Mutating a minibinder against a DUF3885 domain-containing protein

The target was a DUF3885 domain-containing protein from Eubacteriales.

Target sequence: MMISKIKNTFKQLDINFPINYTNKMYINILTCDNIVNYKNGFKNALKIYKCFKFDVLIFKINFLHIEDNSHNLENSINVLNRFIDICKLKKPTHIKKYLYKNKDNVLKETITFYWDLSNEQIKIKNLIKEILFLNNDGFNELFSSVFFLDTNKYILFNFYDDKIIKILATDNKNLKKIYKKFKNLIIE

Starting binder sequence: MSNKELKKKAAILIKGLLPQLPAKLQPEYAKKGDKFLSKQSKDFSKKEGRSFLMSMMNAIDAADD

All structures and effects described here were predicted by computation, not measured.

The first variant combined Q20A and M57F. Gln20, in the binder's first helix, had hydrogen-bonded to the target backbone at Ile35, Val36, Tyr38 and Lys39, while Met57, in its third helix, lay against the target's Tyr38 and Phe133. Put simply, the pair was predicted to make the binder stick much less tightly. Ala20 only grazed Lys39, and Phe57 traded Phe133 for Lys129. Losing the amide that gripped the backbone was a likely cost, though the two mutations could not be separated.

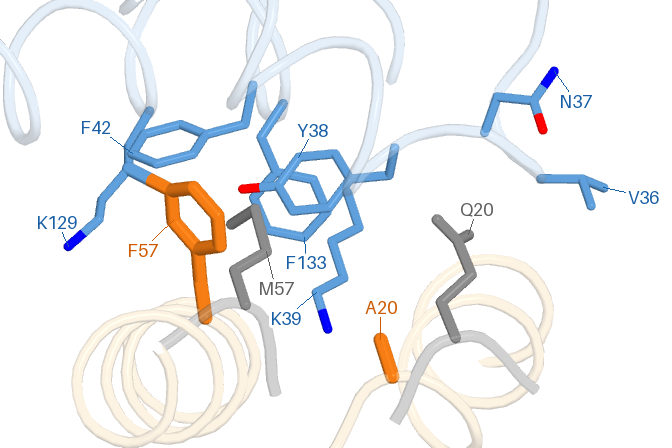
Q20A and M57F near target Val36, Tyr38, Lys39, Lys129 and Phe133, with old side chains gray, new ones orange and target residues blue. Each close-up shows one of several predicted models, with close polar atoms joined by dashes; some don't hold up in repeat predictions, and the text doesn't count them.

Next came M1I and L17D. The binder's Met1 had touched target Gly138, and Leu17, in the first helix, had rested on target Ile35 and Tyr38. Relative to the working design, still the starting sequence, this variant was expected to bind far worse. No reliable bound arrangement emerged. A carboxylate is costly to bury, so Asp17 may have been a poor match for that hydrophobic patch.

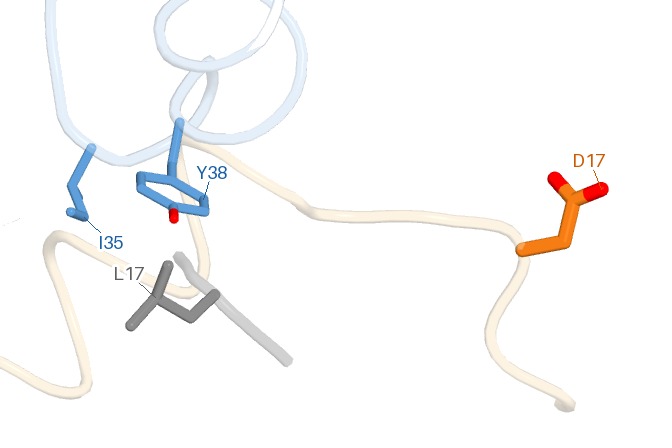
L17D beside target Ile35 and Tyr38, with the variant overlaid on the earlier pose.

R50A and D61H both changed the binder's third helix. Arg50 had formed salt bridges with target Glu130 and Glu141 and a hydrogen bond to the Phe139 backbone. Asp61 had paired with target Lys129 and hydrogen-bonded to Tyr38. In the model, the mutations appeared to impair binding severely. Ala50 kept only its packing on Phe139, and His61 kept the hydrogen bond but not the salt bridge. Binder Asp64 also lost its bridge to target Lys43, so weaker charge pairing was the likely explanation.

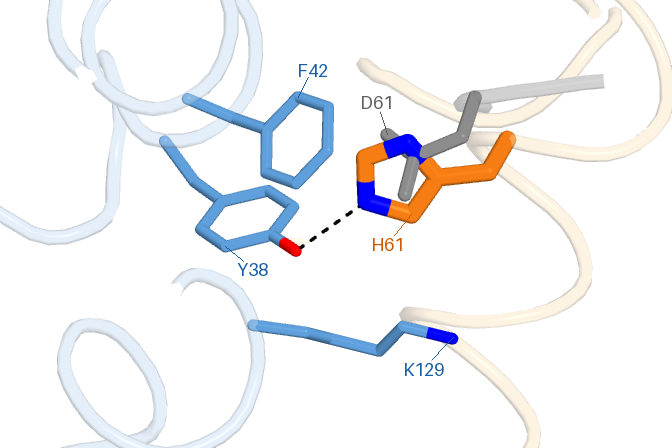
D61H with target Tyr38, Phe42 and Lys129.

R50K and M57I replaced the binder's salt-bridging arginine and the methionine on target Tyr38 and Phe133. The computed result was a looser hold on the target. Yet Lys50 kept both salt bridges and the backbone hydrogen bond, and Ile57 kept both aromatic neighbors while adding Lys129. The contacts did not explain the decline.

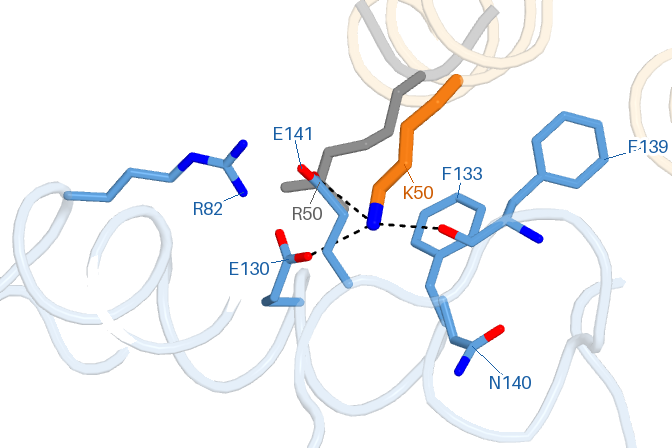
R50K among target Arg82, Glu130, Phe139 and Glu141.

Another variant carried L53A and D65W. Leu53, in the binder's third helix, had pressed against target Phe133 and Phe139, whereas the terminal Asp65 had hardly reached target Lys125. Compared with the working design, predicted binding was far worse, and the binder could not be placed with confidence. Alanine may have left a gap beside the two rings, although the bulky tryptophan could also have contributed.

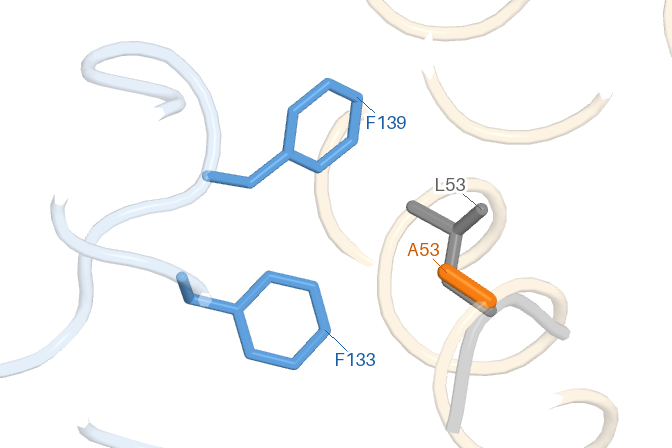
L53A beside target Phe133 and Phe139.

R50E was then paired with M57I, changing the binder residues that met the target's two glutamates and its Tyr38 and Phe133. This appeared to damage modelled binding badly. The complex was too uncertain for contacts to be read, but an acid facing Glu130 and Glu141 would be expected to turn attraction into repulsion.

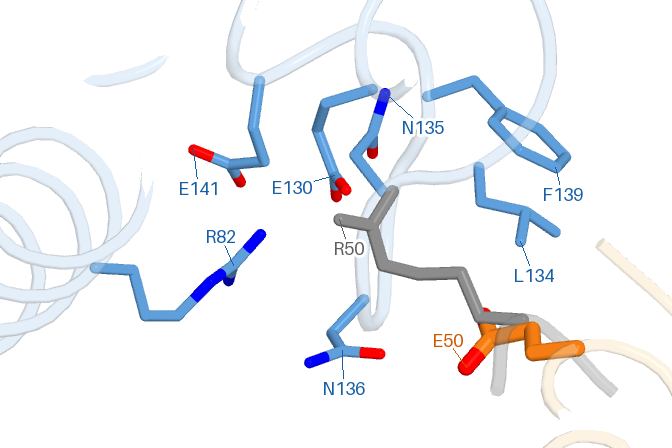
R50E near target Arg82, Glu130, Phe139 and Glu141.

R50Q and M57Y altered the same two binder sites, the charged anchor and the methionine against the target's aromatic rings. In short, the binder was predicted to stick much less tightly. It had no dependable pose. Glutamine cannot form salt bridges, and tyrosine is bulkier and stiffer than methionine, so either could have been responsible.

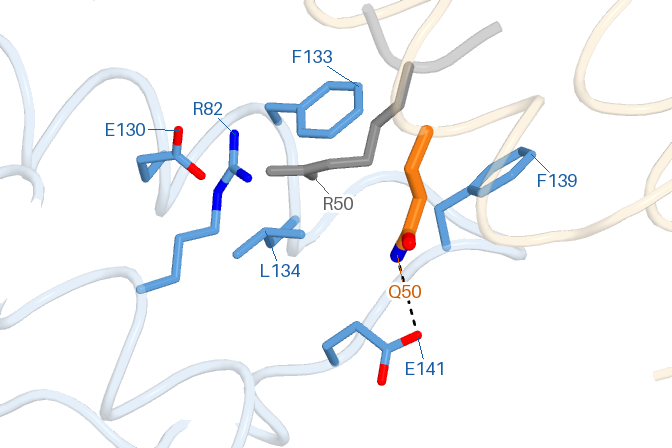
R50Q near target Arg82, Glu130, Phe139 and Glu141.

K9R and L53I followed. Lys9, in the binder's first helix, had leaned on target Asp137, and Leu53 on target Phe133 and Phe139. Relative to the working design, the model indicated that this variant probably bound better, and it became the new working design. Arg9 stayed against Asp137 and added a hydrogen bond to the Asn136 backbone, while Ile53 touched only Phe139. Arginine's longer reach and extra hydrogen-bond donors plausibly suited this edge of the target, though neither mutation was tested alone.

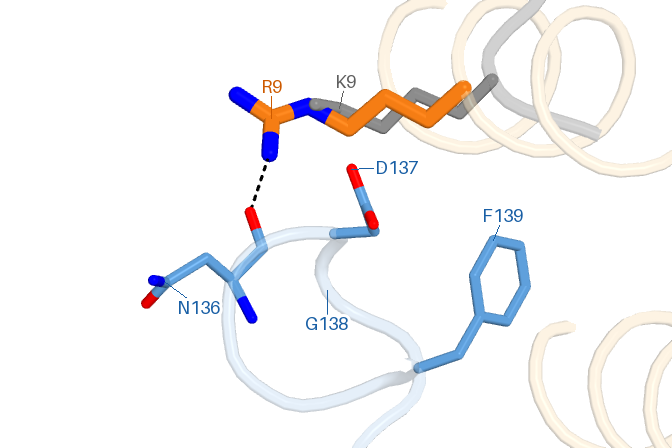
K9R beside target Asn136, Asp137, Gly138 and Phe139.

On that background came L13F and M57F. The binder's Leu13, in the first helix, had contacted target Ile35, Asp137 and Phe139, and Met57 now lay against target Tyr38, Lys129 and Phe133. The pair appeared to weaken predicted binding greatly. Phe57 kept those partners, but Phe13 moved to Val36, Phe133 and Asn136, and binder Leu17 and Gln20 both lost their hold on Ile35. The added bulk may have displaced the first helix.

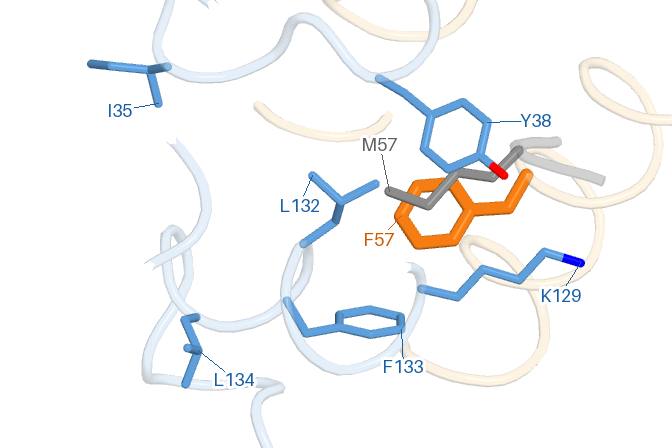
M57F with target Ile35, Tyr38, Lys129 and Phe133.

L6I and K46E changed two binder residues beside the same target loop. Leu6 had covered Gly138 and Phe139, and Lys46, in the third helix, had touched Phe139 and hydrogen-bonded to the Gly138 backbone. Put simply, the modelled binder stuck less tightly. Ile6 made no lasting contact, Glu46 sat near the like-charged Asp137, and binder Ala10 and Phe44 came off Phe139. Repulsion and altered packing may both have loosened the grip on this loop.

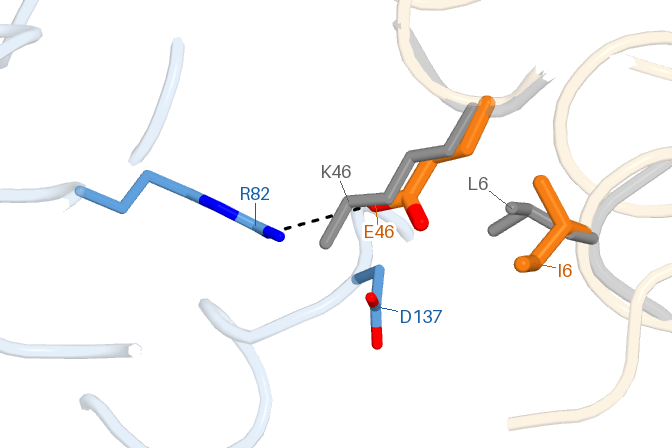
K46E and L6I with target Arg82 and Asp137, the old binder overlaid on the new pose.

M57F was also combined with N58D. The binder's Met57 had lain on target Tyr38, Lys129 and Phe133, and its neighbor Asn58 had hydrogen-bonded to Lys129. Against the working design, this variant was expected to bind worse. Phe57 added Ile35 and Asp58 formed a salt bridge with Lys129, while binder Met54 lost target Leu134. The contacts offered no clear reason, a reminder that a new salt bridge need not bring a net gain.

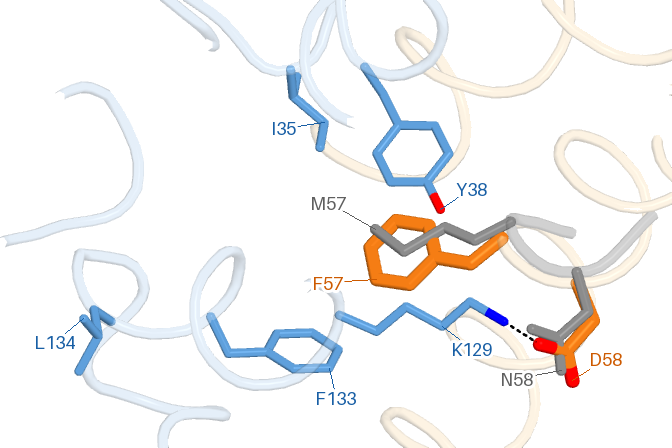
M57F and N58D near target Ile35, Tyr38, Lys129, Phe133 and Leu134.

R50N and I60V shortened two side chains in the binder's third helix. Arg50 had bridged target Glu130 and Glu141, and Ile60 had rested on target Tyr38 and Lys39. The computed effect was to impair binding. Val60 kept both partners, and Asn50 hydrogen-bonded to Arg82, Glu130 and the Phe139 backbone. These neutral bonds probably fell short of replacing the arginine's salt bridges and packing.

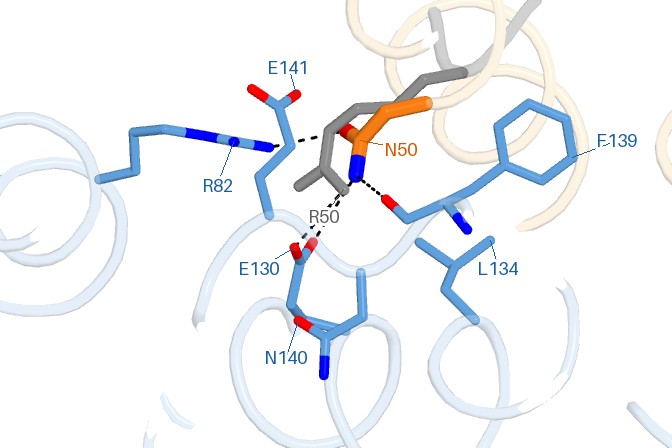
R50N among target Arg82, Glu130, Phe139 and Glu141.

R9A and R50K replaced the binder arginines that met target Asn136 and Asp137 on one side and Glu130 and Glu141 on the other. The binder was predicted to hold on far less tightly. Ala9 merely brushed Phe139, and this time Lys50 bridged only Glu130. Both losses probably mattered, and lysine seemed a less dependable anchor than arginine at position 50.

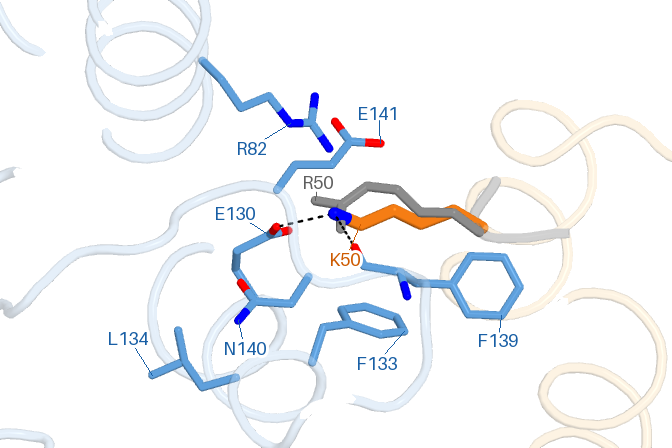
R50K with target Arg82, Glu130, Phe133, Phe139 and Glu141.

The next pair was M1L and Q20Y. The binder's Met1 had touched target Gly138, and Gln20 had bonded to the target backbone from Ile35 to Lys39. Relative to the working design, modelled binding was far worse. Leu1 scarcely met the target, and Tyr20 simply lay against Lys39. With alanine and tyrosine both losing the backbone bonds, the site seemed to depend on glutamine's amide, which both donates and accepts hydrogen bonds.

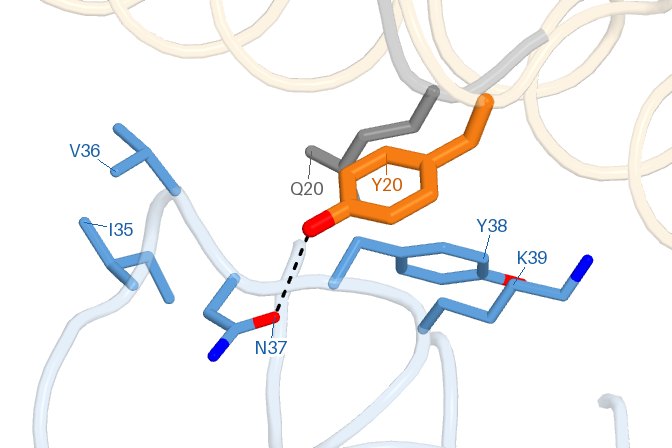
Q20Y beside target Ile35, Val36, Asn37, Tyr38 and Lys39.

K46M and M54L both lay in the binder's third helix. Lys46 had touched target Phe139 and bonded to the Gly138 backbone, and Met54 had contacted target Lys129 and Leu134. The mutations appeared to improve predicted binding, and both were carried into the working design. Met46 stayed on Phe139 without the hydrogen bond, Leu54 kept the same partners, and binder Met1 left Gly138. No new contact explained the gain, though an uncharged side chain may have been easier to bury beside Phe139.

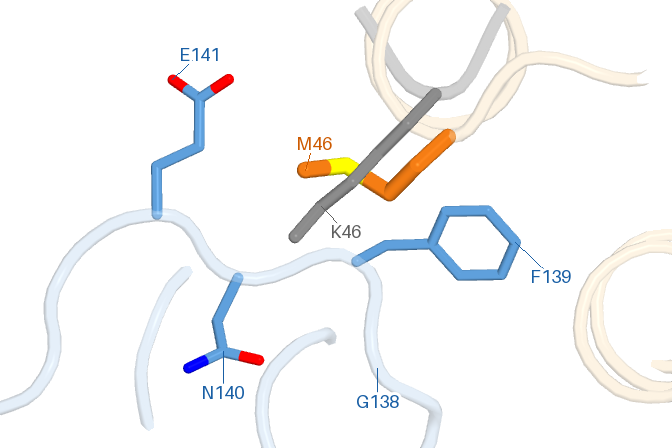
K46M beside target Gly138, Phe139, Asn140 and Glu141.

L6E and I53M were made on this design, in which the binder's Leu6 covered target Gly138 and Phe139, and Ile53 also met Phe139. Put simply, the pair was expected to make the binder stick much less tightly. Neither new residue kept a stable contact, binder Phe44 left Phe139, and Arg9 lost its bond to target Asn136. The hydrophobic cluster around Phe139 had probably come apart, and glutamate would have been a poor fit there.

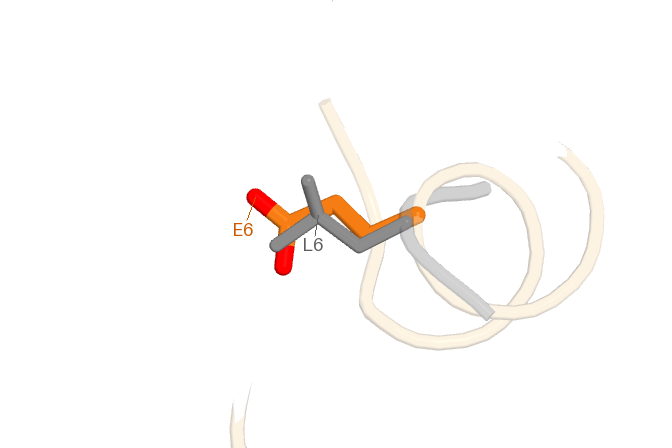
L6E, with the old binder overlaid on the new pose and no target residue near enough to draw.

R50Q and L54F changed the binder's link to target Glu130 and Glu141 and the leucine on target Lys129 and Leu134. Compared with the working design, computed binding was far worse. Gln50 lay against Arg82, Phe133 and Phe139 without salt bridges, and Phe54 reached Ile86, Lys129, Glu130 and Phe133. Binder Leu6, Arg9 and Leu13 each lost a contact, suggesting a shifted fit for which the ring's new packing could not compensate.

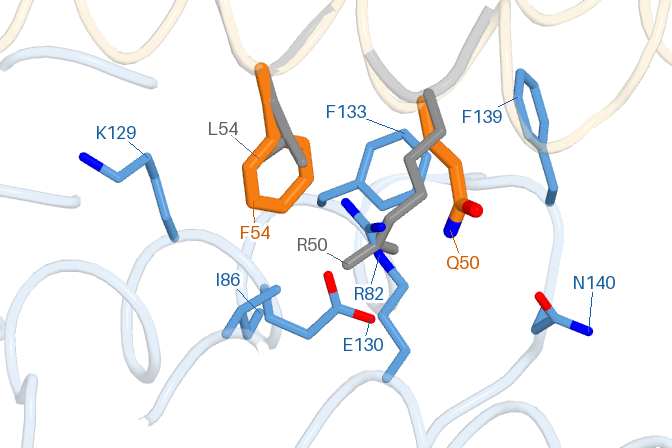
R50Q and L54F near target Arg82, Ile86, Lys129, Glu130, Phe133 and Phe139, with the old binder overlaid on the new pose.

L17Q and I53K replaced the binder's leucine on target Ile35 and Tyr38 and its isoleucine on target Phe139. They appeared to impair modelled binding severely, and no trustworthy pose was found. Placing polar groups against two hydrophobic patches was the likely cause.

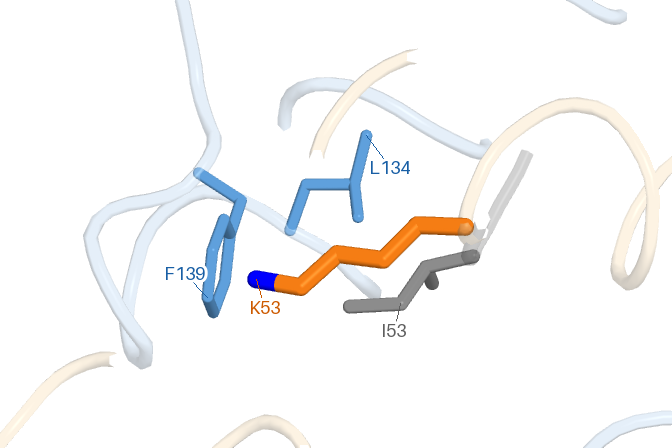
I53K beside target Leu134 and Phe139, with the variant overlaid on the earlier pose.

The best design overall carried K9R, K46M, L53I and M54L. It had a confidently modelled interface and was predicted to bind far better than the starting binder.

Final binder sequence: MSNKELKKRAAILIKGLLPQLPAKLQPEYAKKGDKFLSKQSKDFSMKEGRSFILSMMNAIDAADD

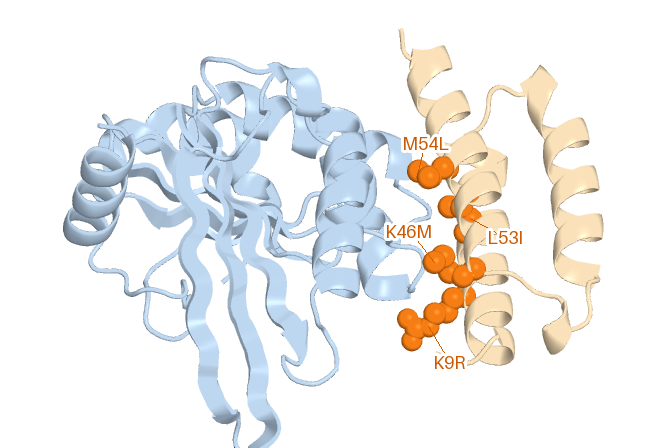
The final complex, with the target pale blue, the binder pale orange and the side chains that differ from the start shown as orange spheres.

Because mutations came in pairs, the preferences of single positions remained inferences. The predictions favored enclosing the target's Phe139 with nonpolar binder residues: Leu6, Ala10, Leu13, Phe44, Met46 and Ile53. They also favored moderately sized hydrophobic side chains along the target's Ile35, Tyr38 and Leu134, supplied by binder Leu17, Leu54, Met57 and Ile60.

Around this packing, they favored binder Gln20 for the target backbone near Tyr38, Arg9 for target Asn136 and Asp137, and Arg50 for target Glu130 and Glu141, with binder Asp61 and Asp64 facing the target's lysines. The changes to avoid, by these predictions, were replacing Gln20 or Arg50, putting polar or charged groups at binder positions 6, 17 or 53, placing an acid at 46, shrinking 9 or 53 to alanine, and introducing aromatic rings at 13, 54 or 57.